# Side-chain replacements in a nanobody against DOPA 4,5-dioxygenase

The starting design was a 123-residue nanobody (VHH), modelled against a mostly helical face of DOPA 4,5-dioxygenase from Novosphingobium. All structures and binding effects described here were predicted, and none were measured.

Target sequence: MSLFRDYHAHVYFDPHEAGEAERLCLSMRDALGVAMGRVHSRPVGPHPRGSCQMTIPADRLSEALPWMMVHRGNFTVFCHGNSGNDLADHTAHVMWLGDSERLNLDQFRPN

Starting nanobody: QVQLVESGGGLVQAGGSLRLSCAASESLRNAIEYGWFRQAPGPEREFVATIFWNGGLTYYRNSVKGRFTISRDNAKNTVYLQMNNMKPEDTAVYYCAALEPSSSGKFVEYDYWGQGTQVTVSS

A model of the two together, with the target as the first chain:
């Protein structure tokens, strides 16, 4: 039984890096067969910079992590599990490839 | 001189098999990953398979998974692509590529590419 149904890996980039970040995500999709989201040139949701989401099935993490370690270069990758608890998934159930960054968590908190 | 030299291409009937070889020059002893890519008519070069230098992890494009196998012979510094149950859509020029560690700090594309070898699958 898996605690997380799947994982998200968010590749963060500055505006001038969007093309290179997109090429990285396309390469990951092709190598791993994982789903690729839209390339967002500006912050959306909790993300502090431009980002692109990759969705990694729970049984593919052991393949995905080494690939990202080899290929991400200096791009920060925010990886988290998806448990059904969004706040926990963006605070406790996290991994950072590269330096961690401050997320905007307001959307996950009650009023 | 850094070199990757592909061989083993040719004509094969659908359902057949072919084995490609990629001989890597000694100067690539620090490569961390080797790969096969292919280009059919059109502008894009398509990922096929890669292998880490230690042979521990391999990655395959979904359309070739179960039919193609990438492998490496460390003693010969040679990478192979065994292609089984071949289909007309596998027709392409196949390229070998190598990745070395980079000091650039950004996403690093494959650093070295071979000349390519033609594979044609007839029905």
């Amino acid at each position: 039984m898996s605690l997380f149904r799947d994982y998200h890996a968010h590749v963060y980039f500055d505006p001038h890096e969007a093309g290179e970040a997109e090429r990285l995500c396309l390469s990951m999709r092709d190598a791993l067969g994982v789903a690729m989201g839209r390339v967002h040139s500006r912050p959306v949701g909790p993300h502090p910079r431009g980002s692109c989401q990759m969705t990694i099935p729970a049984d593919r993490l052991s393949e995905a992590l080494p690939w990202m370690m080899v290929h991400r270069g200096n791009f920060t990758v925010f990886c988290h599990g998806n448990s059904g608890n969004d706040l926990a998934d963006h605070t406790a159930h996290v991994m950072w490839l590269g330096d961690s960054e401050r997320l905007n968590l307001d959307q996950f908190r009650p009023n | 001189q850094v070199q990757l030299v592909e061989s083993g291409g040719g004509l094969v009937q659908a359902g057949g098999s072919l084995r490609l070889s990629c001989a890597a020059s000694e100067s690539l002893r620090n490569a961390i990953e080797y790969g096969w890519f292919r280009q059919a008519p059109g502008p894009e070069r398509e990922f096929v398979a890669t292998i880490f230098w230690n042979g521990g992890l391999t990655y395959y494009r979904n359309s070739v998974k179960g039919r193609f196998t990438i492998s490496r012979d460390n003693a010969k510094n040679t990478v192979y692509l065994q292609m089984n149950n071949m289909k007309p859509e596998d027709t392409a020029v196949y390229y070998c590529a190598a990745l070395e560690p980079s000091s650039s700090g950004k996403f690093v594309e494959y650093d070295y590419w071979g000349q390519g070898t033609q594979v044609t699958v007839s029905s």

Residues are numbered sequentially along each chain, without an antibody numbering scheme.

In the binder's CDR2, Phe52 lay against target Pro66 and Val70, and Leu57 also met Pro66. Binder Tyr59 nestled among target Ala31, Leu32, Glu63 and Trp67, hydrogen bonding to the Glu63 backbone. From the framework, Phe47 rested on target Asp30 and Ala31, while Lys65 sat near the like charge of target Arg60.

In CDR3, Phe107 contacted target Glu20, Arg23, Leu24, His71 and Phe75, and its backbone hydrogen bonded to Glu20. Binder Gly105 made backbone hydrogen bonds with target Asn74, and binder Glu109 formed a salt bridge with target Arg23. Target His71 also touched binder Tyr110 and shared a hydrogen bond with Glu33 of CDR1.

Each step made replacements in the parent sequence, meaning the best nanobody up to that point.

## Step 1: p.Phe52Tyr + p.Tyr59Phe

In the p.Phe52Tyr + p.Tyr59Phe variant, the predicted interaction with the target was greatly weakened. The pair added a hydroxyl to the ring beside target Pro66 and Val70 and removed the one suited to bonding with the Glu63 backbone. Burying an unpartnered hydroxyl or losing a hydrogen bond could each be costly, but the variant had no reliable pose and the effects could not be separated. The starting design stayed as parent.

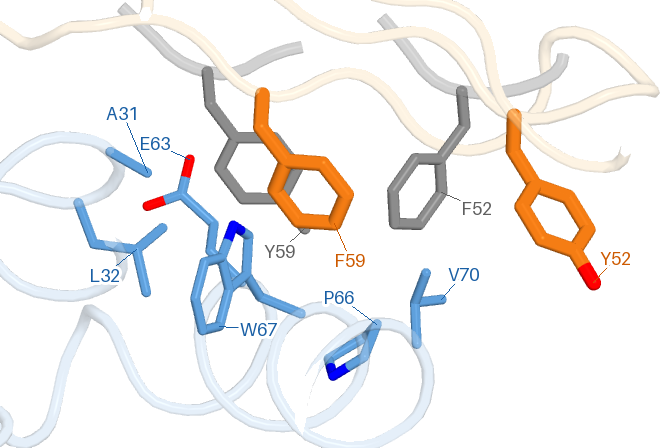
Close-up of p.Phe52Tyr + p.Tyr59Phe, with old side chains in gray, new ones in orange and target residues, including Glu63, Pro66, Trp67 and Val70, in blue. The close-ups each come from a single predicted structure, whose polar contacts are dashed; the text counts only contacts that most of the models share.

## Step 2: p.Phe52Tyr + p.Leu99Val

Introduced into the parent sequence, p.Phe52Tyr + p.Leu99Val produced a large loss in predicted binding and was discarded. Binder Leu99, in CDR3, had only grazed target Val70 and His71, and the new complex could not be placed with confidence. Since both pairs so far shared Tyr52, the nonpolar patch at target Pro66 and Val70 may disfavor a hydroxyl, although that replacement was not tested alone.

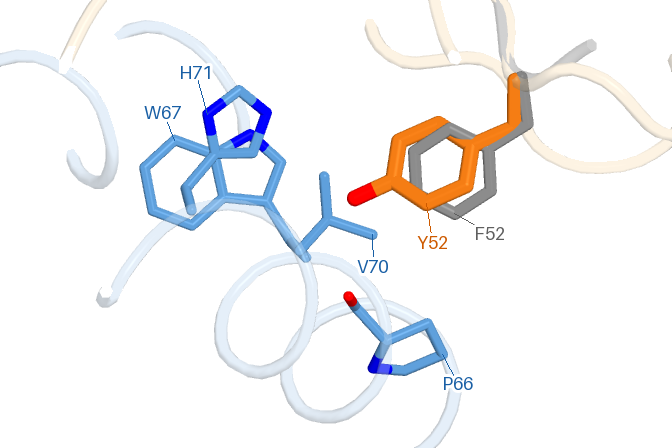
Overlay of p.Phe52Tyr beside target Pro66, Trp67, Val70 and His71.

## Step 3: p.Ser103Thr

With p.Ser103Thr, the binder was predicted to hold the target more avidly, and the replacement was carried forward. Neither serine nor threonine at this CDR3 position kept a steady contact with the target. The gains appeared further along the loop: binder Lys106 now met target Glu20, Phe107 reached target Ser27, and the Val108 backbone gained a hydrogen bond to target His71. Threonine's branching restricts the backbone, so it may have favored a loop shape that presented those residues better.

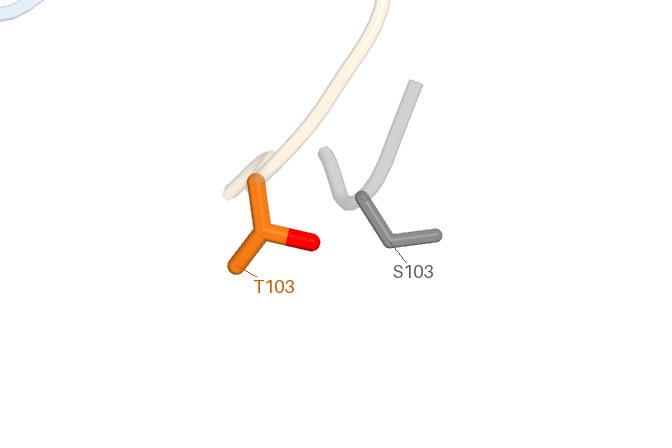
Overlay of p.Ser103Thr, with no target residue near enough to draw.

## Step 4: p.Leu57Ile + p.Gly105Asn

In the p.Leu57Ile + p.Gly105Asn variant, the modelled interaction was weakened, so neither was kept. Ile57 only brushed target Pro66, where leucine had packed against it. Asn105 retained a backbone hydrogen bond to target Asn74 but lacked glycine's backbone-to-backbone pairing. Either the shifted branch point of isoleucine or the loss of glycine's flexibility could have been responsible.

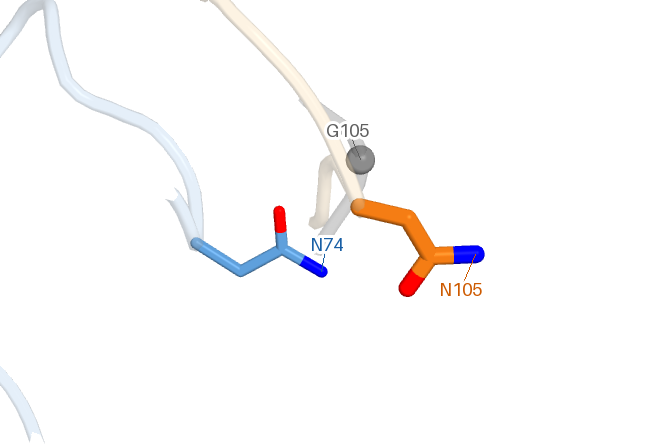
Close-up of p.Gly105Asn with target Asn74.

## Step 5: p.Leu57Tyr

Placed in the parent sequence, p.Leu57Tyr produced a loss in computed binding. Tyrosine lay against target Pro66 just as leucine had, so the contacts did not explain the result. Aromatic rings often stack well on proline, but that brought no advantage here, and Leu57 stayed.

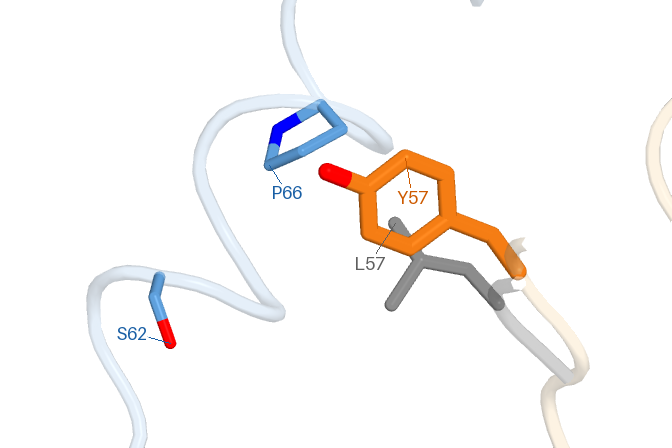
Close-up of p.Leu57Tyr with target Ser62 and Pro66.

## Step 6: p.Ser104Asp + p.Glu109Tyr

With p.Ser104Asp + p.Glu109Tyr, the binder was expected to bind far less avidly, and the pair was dropped. No dependable pose emerged. In the parent, Ser104 had skimmed target Asn74 and Glu109 had paired with target Arg23. Tyrosine cannot form that salt bridge, while aspartate put a charge elsewhere in the loop, and both changes might have contributed.

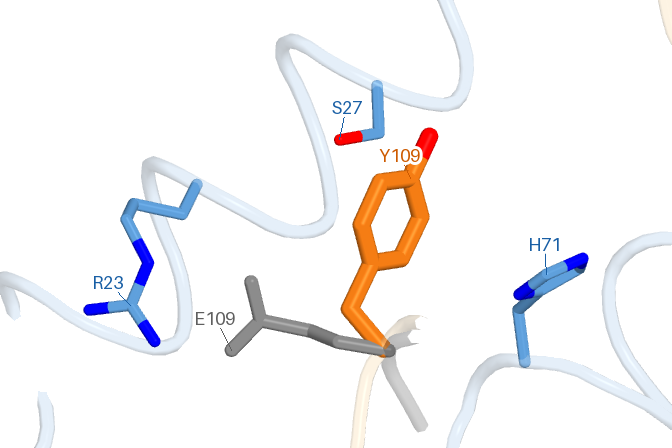
Overlay of p.Glu109Tyr near target Arg23, Ser27 and His71.

## Step 7: p.Tyr110Ser

In the p.Tyr110Ser variant, the predicted interaction was severely weakened, and the bound arrangement became uncertain. Binder Tyr110 had leaned on target His71, and serine is probably too small to cover the histidine ring in the same way. As a lone replacement, this was good evidence that the tyrosine mattered, whether through that contact or by supporting CDR3. Tyr110 was retained.

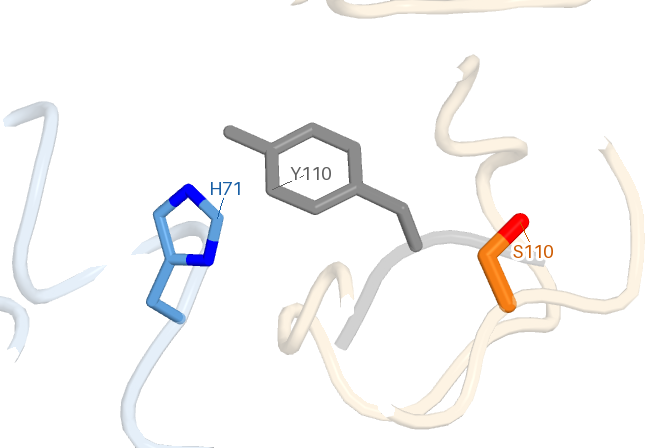
Overlay of p.Tyr110Ser beside target His71.

## Step 8: p.Ile32Leu

Introducing p.Ile32Leu into the parent sequence lowered predicted binding, and it was set aside. Both isomers made only glancing contact with target Val70, leaving no clear explanation at the interface. The side chain's shape may have mattered within CDR1, next to binder Glu33.

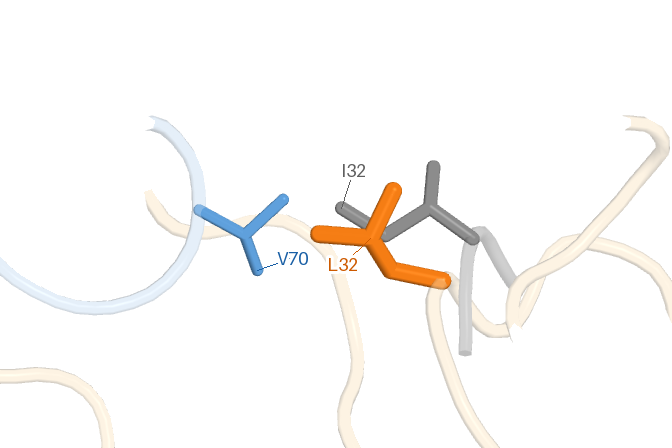
Close-up of p.Ile32Leu with target Val70.

## Step 9: p.Glu109Phe

With p.Glu109Phe, the binder was modelled as binding less avidly, so Glu109 remained. The salt bridge to target Arg23 gave way to faint contact with Arg23 and Ser27. Binder Lys106 also lost its packing against target Glu20, and the Phe107 backbone lost its hydrogen bond there. Binder Ile32 settled onto target Val70, but that evidently did not compensate. The charge pair may have helped hold the neighboring stretch of CDR3 against the helix.

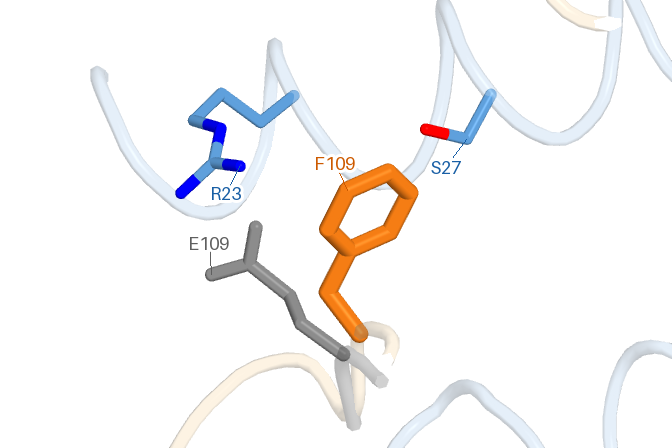
Close-up of p.Glu109Phe with target Arg23 and Ser27.

## Step 10: p.Phe52Ser + p.Tyr59Trp

In the p.Phe52Ser + p.Tyr59Trp variant, the computed interaction was much weaker, and the parent sequence stood. Serine removed the ring covering target Pro66 and Val70. Tryptophan added bulk at the site lined by target Leu32, Glu63 and Trp67, and it lacked tyrosine's hydroxyl. With no trustworthy pose, lost packing and crowding were both only possibilities.

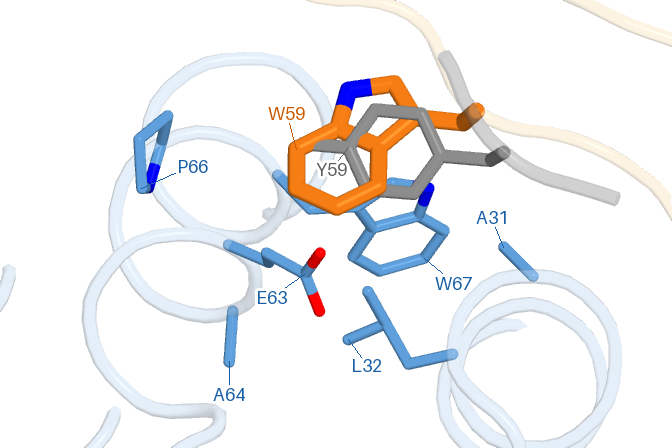
Close-up of p.Tyr59Trp among target Ala31, Leu32, Glu63 and Trp67.

## Step 11: p.Phe52Ile + p.Tyr59Trp

Added to the parent sequence, p.Phe52Ile + p.Tyr59Trp caused a large loss in predicted binding and was rejected, again without a settled pose. Unlike serine, isoleucine offered target Pro66 and Val70 a hydrophobic partner, yet it did not rescue the design. Trp59 might have been poorly tolerated, position 52 might have needed a flat ring, or both.

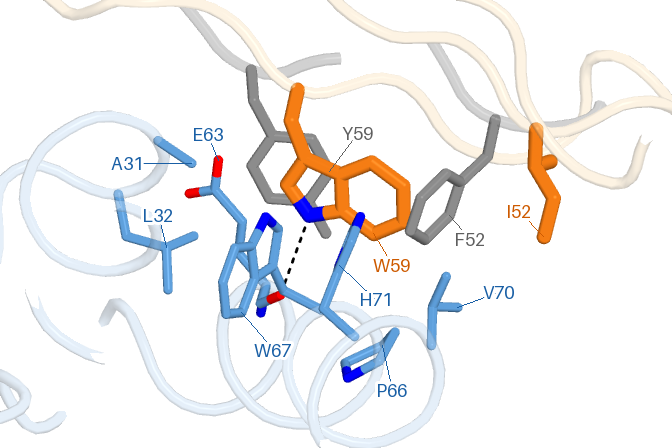
Close-up of p.Phe52Ile + p.Tyr59Trp with target Leu32, Glu63, Pro66, Trp67 and Val70.

## Step 12: p.Val108Ala

With p.Val108Ala, the binder was expected to engage the target less avidly, and the replacement was not adopted. Alanine kept the packing and backbone-to-backbone bond with target His71 but lost valine's additional backbone hydrogen bond to that residue. Binder Phe107 also slipped off target Ser27. A side chain larger than a methyl group may have helped position this part of the loop.

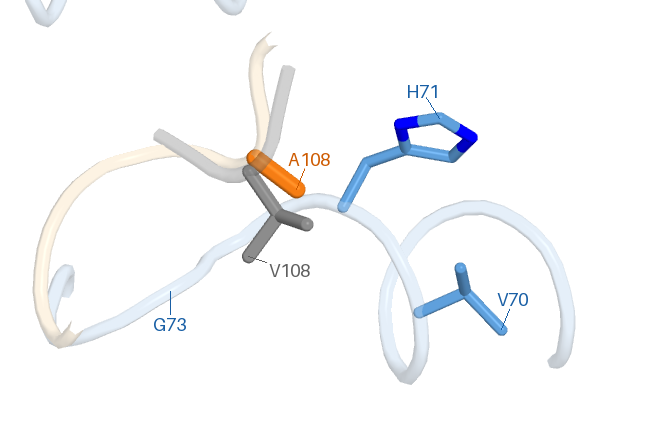
Close-up of p.Val108Ala with target Val70, His71 and Gly73.

## Step 13: p.Glu33Asp

In the p.Glu33Asp variant, the modelled interaction was sharply weakened, and no convincing complex was found. Binder Glu33 had hydrogen bonded to target His71. Aspartate carries the same charge on a chain one methylene shorter, which suggests that reach and geometry mattered and that charge alone was insufficient. Glu33 stayed.

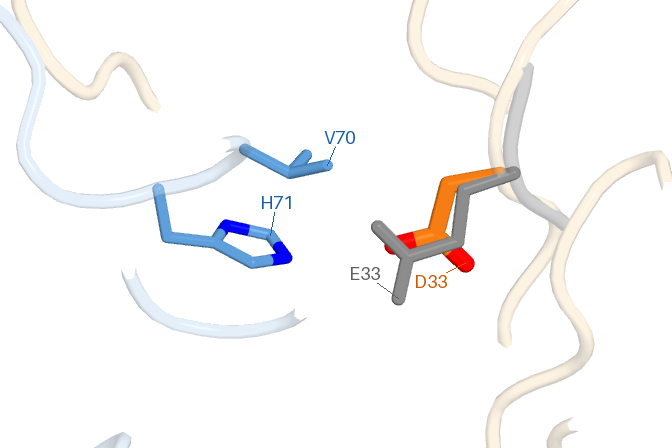
Overlay of p.Glu33Asp near target Val70 and His71.

## Step 14: p.Ser104Asp

On its own in the parent sequence, p.Ser104Asp reduced predicted binding and was left out. Aspartate skimmed target Asn74 much as serine had, so the contacts gave no reason. The loss was milder than in step 6, implying that p.Glu109Tyr had added to the damage there.

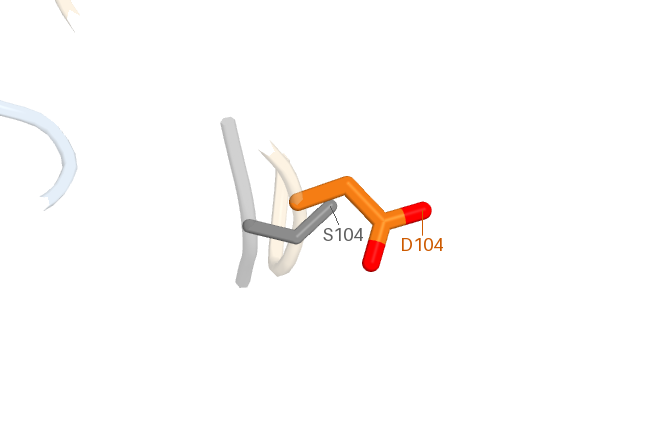
Close-up of p.Ser104Asp, with no target residue within drawing range.

## Step 15: p.Val108Gln + p.Asp111Asn

With p.Val108Gln + p.Asp111Asn, the binder was predicted to bind more avidly, and both entered the parent sequence. Gln108 preserved valine's packing and backbone hydrogen bonds with target His71, while position 111 had no steady target contact before or after. Over in CDR2, Tyr59 gained a hydrogen bond to the backbone of target Trp67. The longer side chain or the removal of a negative charge may have adjusted how the nanobody sat, but neither replacement could be credited separately.

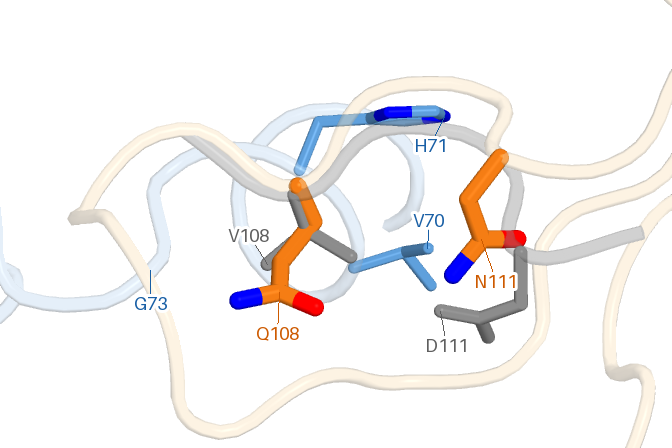
Close-up of p.Val108Gln + p.Asp111Asn with target Val70, His71 and Gly73.

## Step 16: p.Gly105Tyr + p.Tyr110Asn

In the p.Gly105Tyr + p.Tyr110Asn variant, the predicted interaction was greatly weakened, no reliable pose remained, and the pair was dropped. In this parent, Gly105 no longer contacted the target steadily, though a bulky ring there could still have distorted CDR3. Asn110 removed the aromatic partner of target His71. That echoed step 7 and made it a plausible cause, without excluding a role for Tyr105.

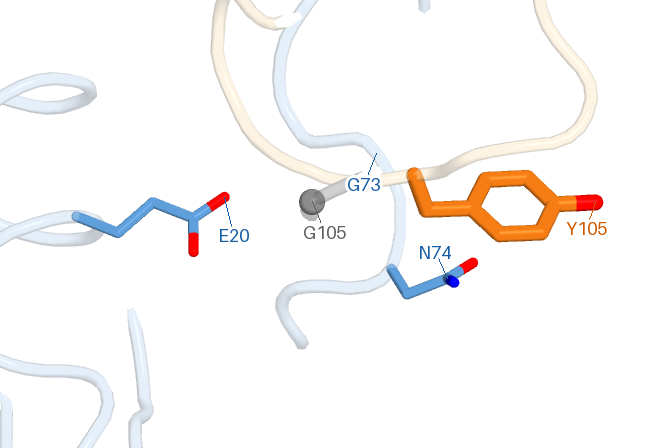
Overlay of p.Gly105Tyr near target Glu20, Gly73 and Asn74.

## The resulting design

The best design carried p.Ser103Thr + p.Val108Gln + p.Asp111Asn, all in CDR3. Its predicted binding was far better than that of the starting design, although the interface was modelled with only moderate confidence.

Final nanobody: QVQLVESGGGLVQAGGSLRLSCAASESLRNAIEYGWFRQAPGPEREFVATIFWNGGLTYYRNSVKGRFTISRDNAKNTVYLQMNNMKPEDTAVYYCAALEPSTSGKFQEYNYWGQGTQVTVSS

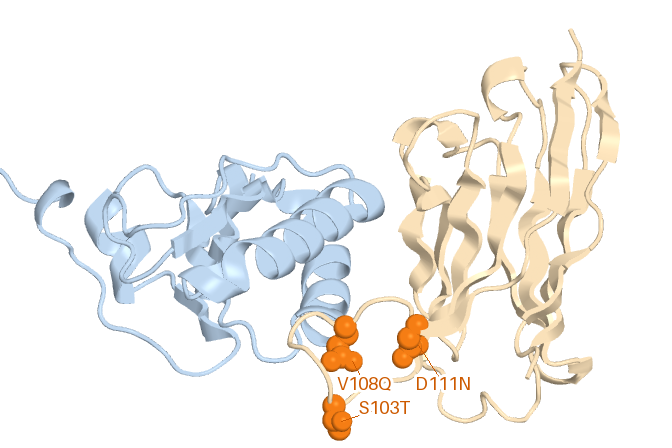
The whole final complex, with the target in pale blue, the binder in pale orange and the side chains of binder Thr103, Gln108 and Asn111 as orange spheres.

## What this target wants from a binder

The predictions favored surrounding target His71 with a full-length glutamate at binder position 33, a tyrosine at 110 and the hydrogen-bonding backbone of 108. Along the helix bearing target Glu20 to Ser27, they favored an acidic Glu109 opposite Arg23. Binder Phe107 packed broadly there, though it was never varied.

Around target Pro66, Trp67 and Val70, the favored binder set was a nonpolar Phe52, a leucine at 57 and Tyr59, which combined ring packing with hydrogen bonds to the target backbone. The evidence for 52 and 59 came only from paired replacements.

The predictions argued against shortening Glu33, shrinking 108 or 110, putting aromatic rings at 57 or 109, placing aspartate at 104, or assuming that a swap like p.Ile32Leu is harmless. They favored keeping the main contacts and tuning CDR3 around them, with threonine at 103 and with glutamine at 108 alongside asparagine at 111.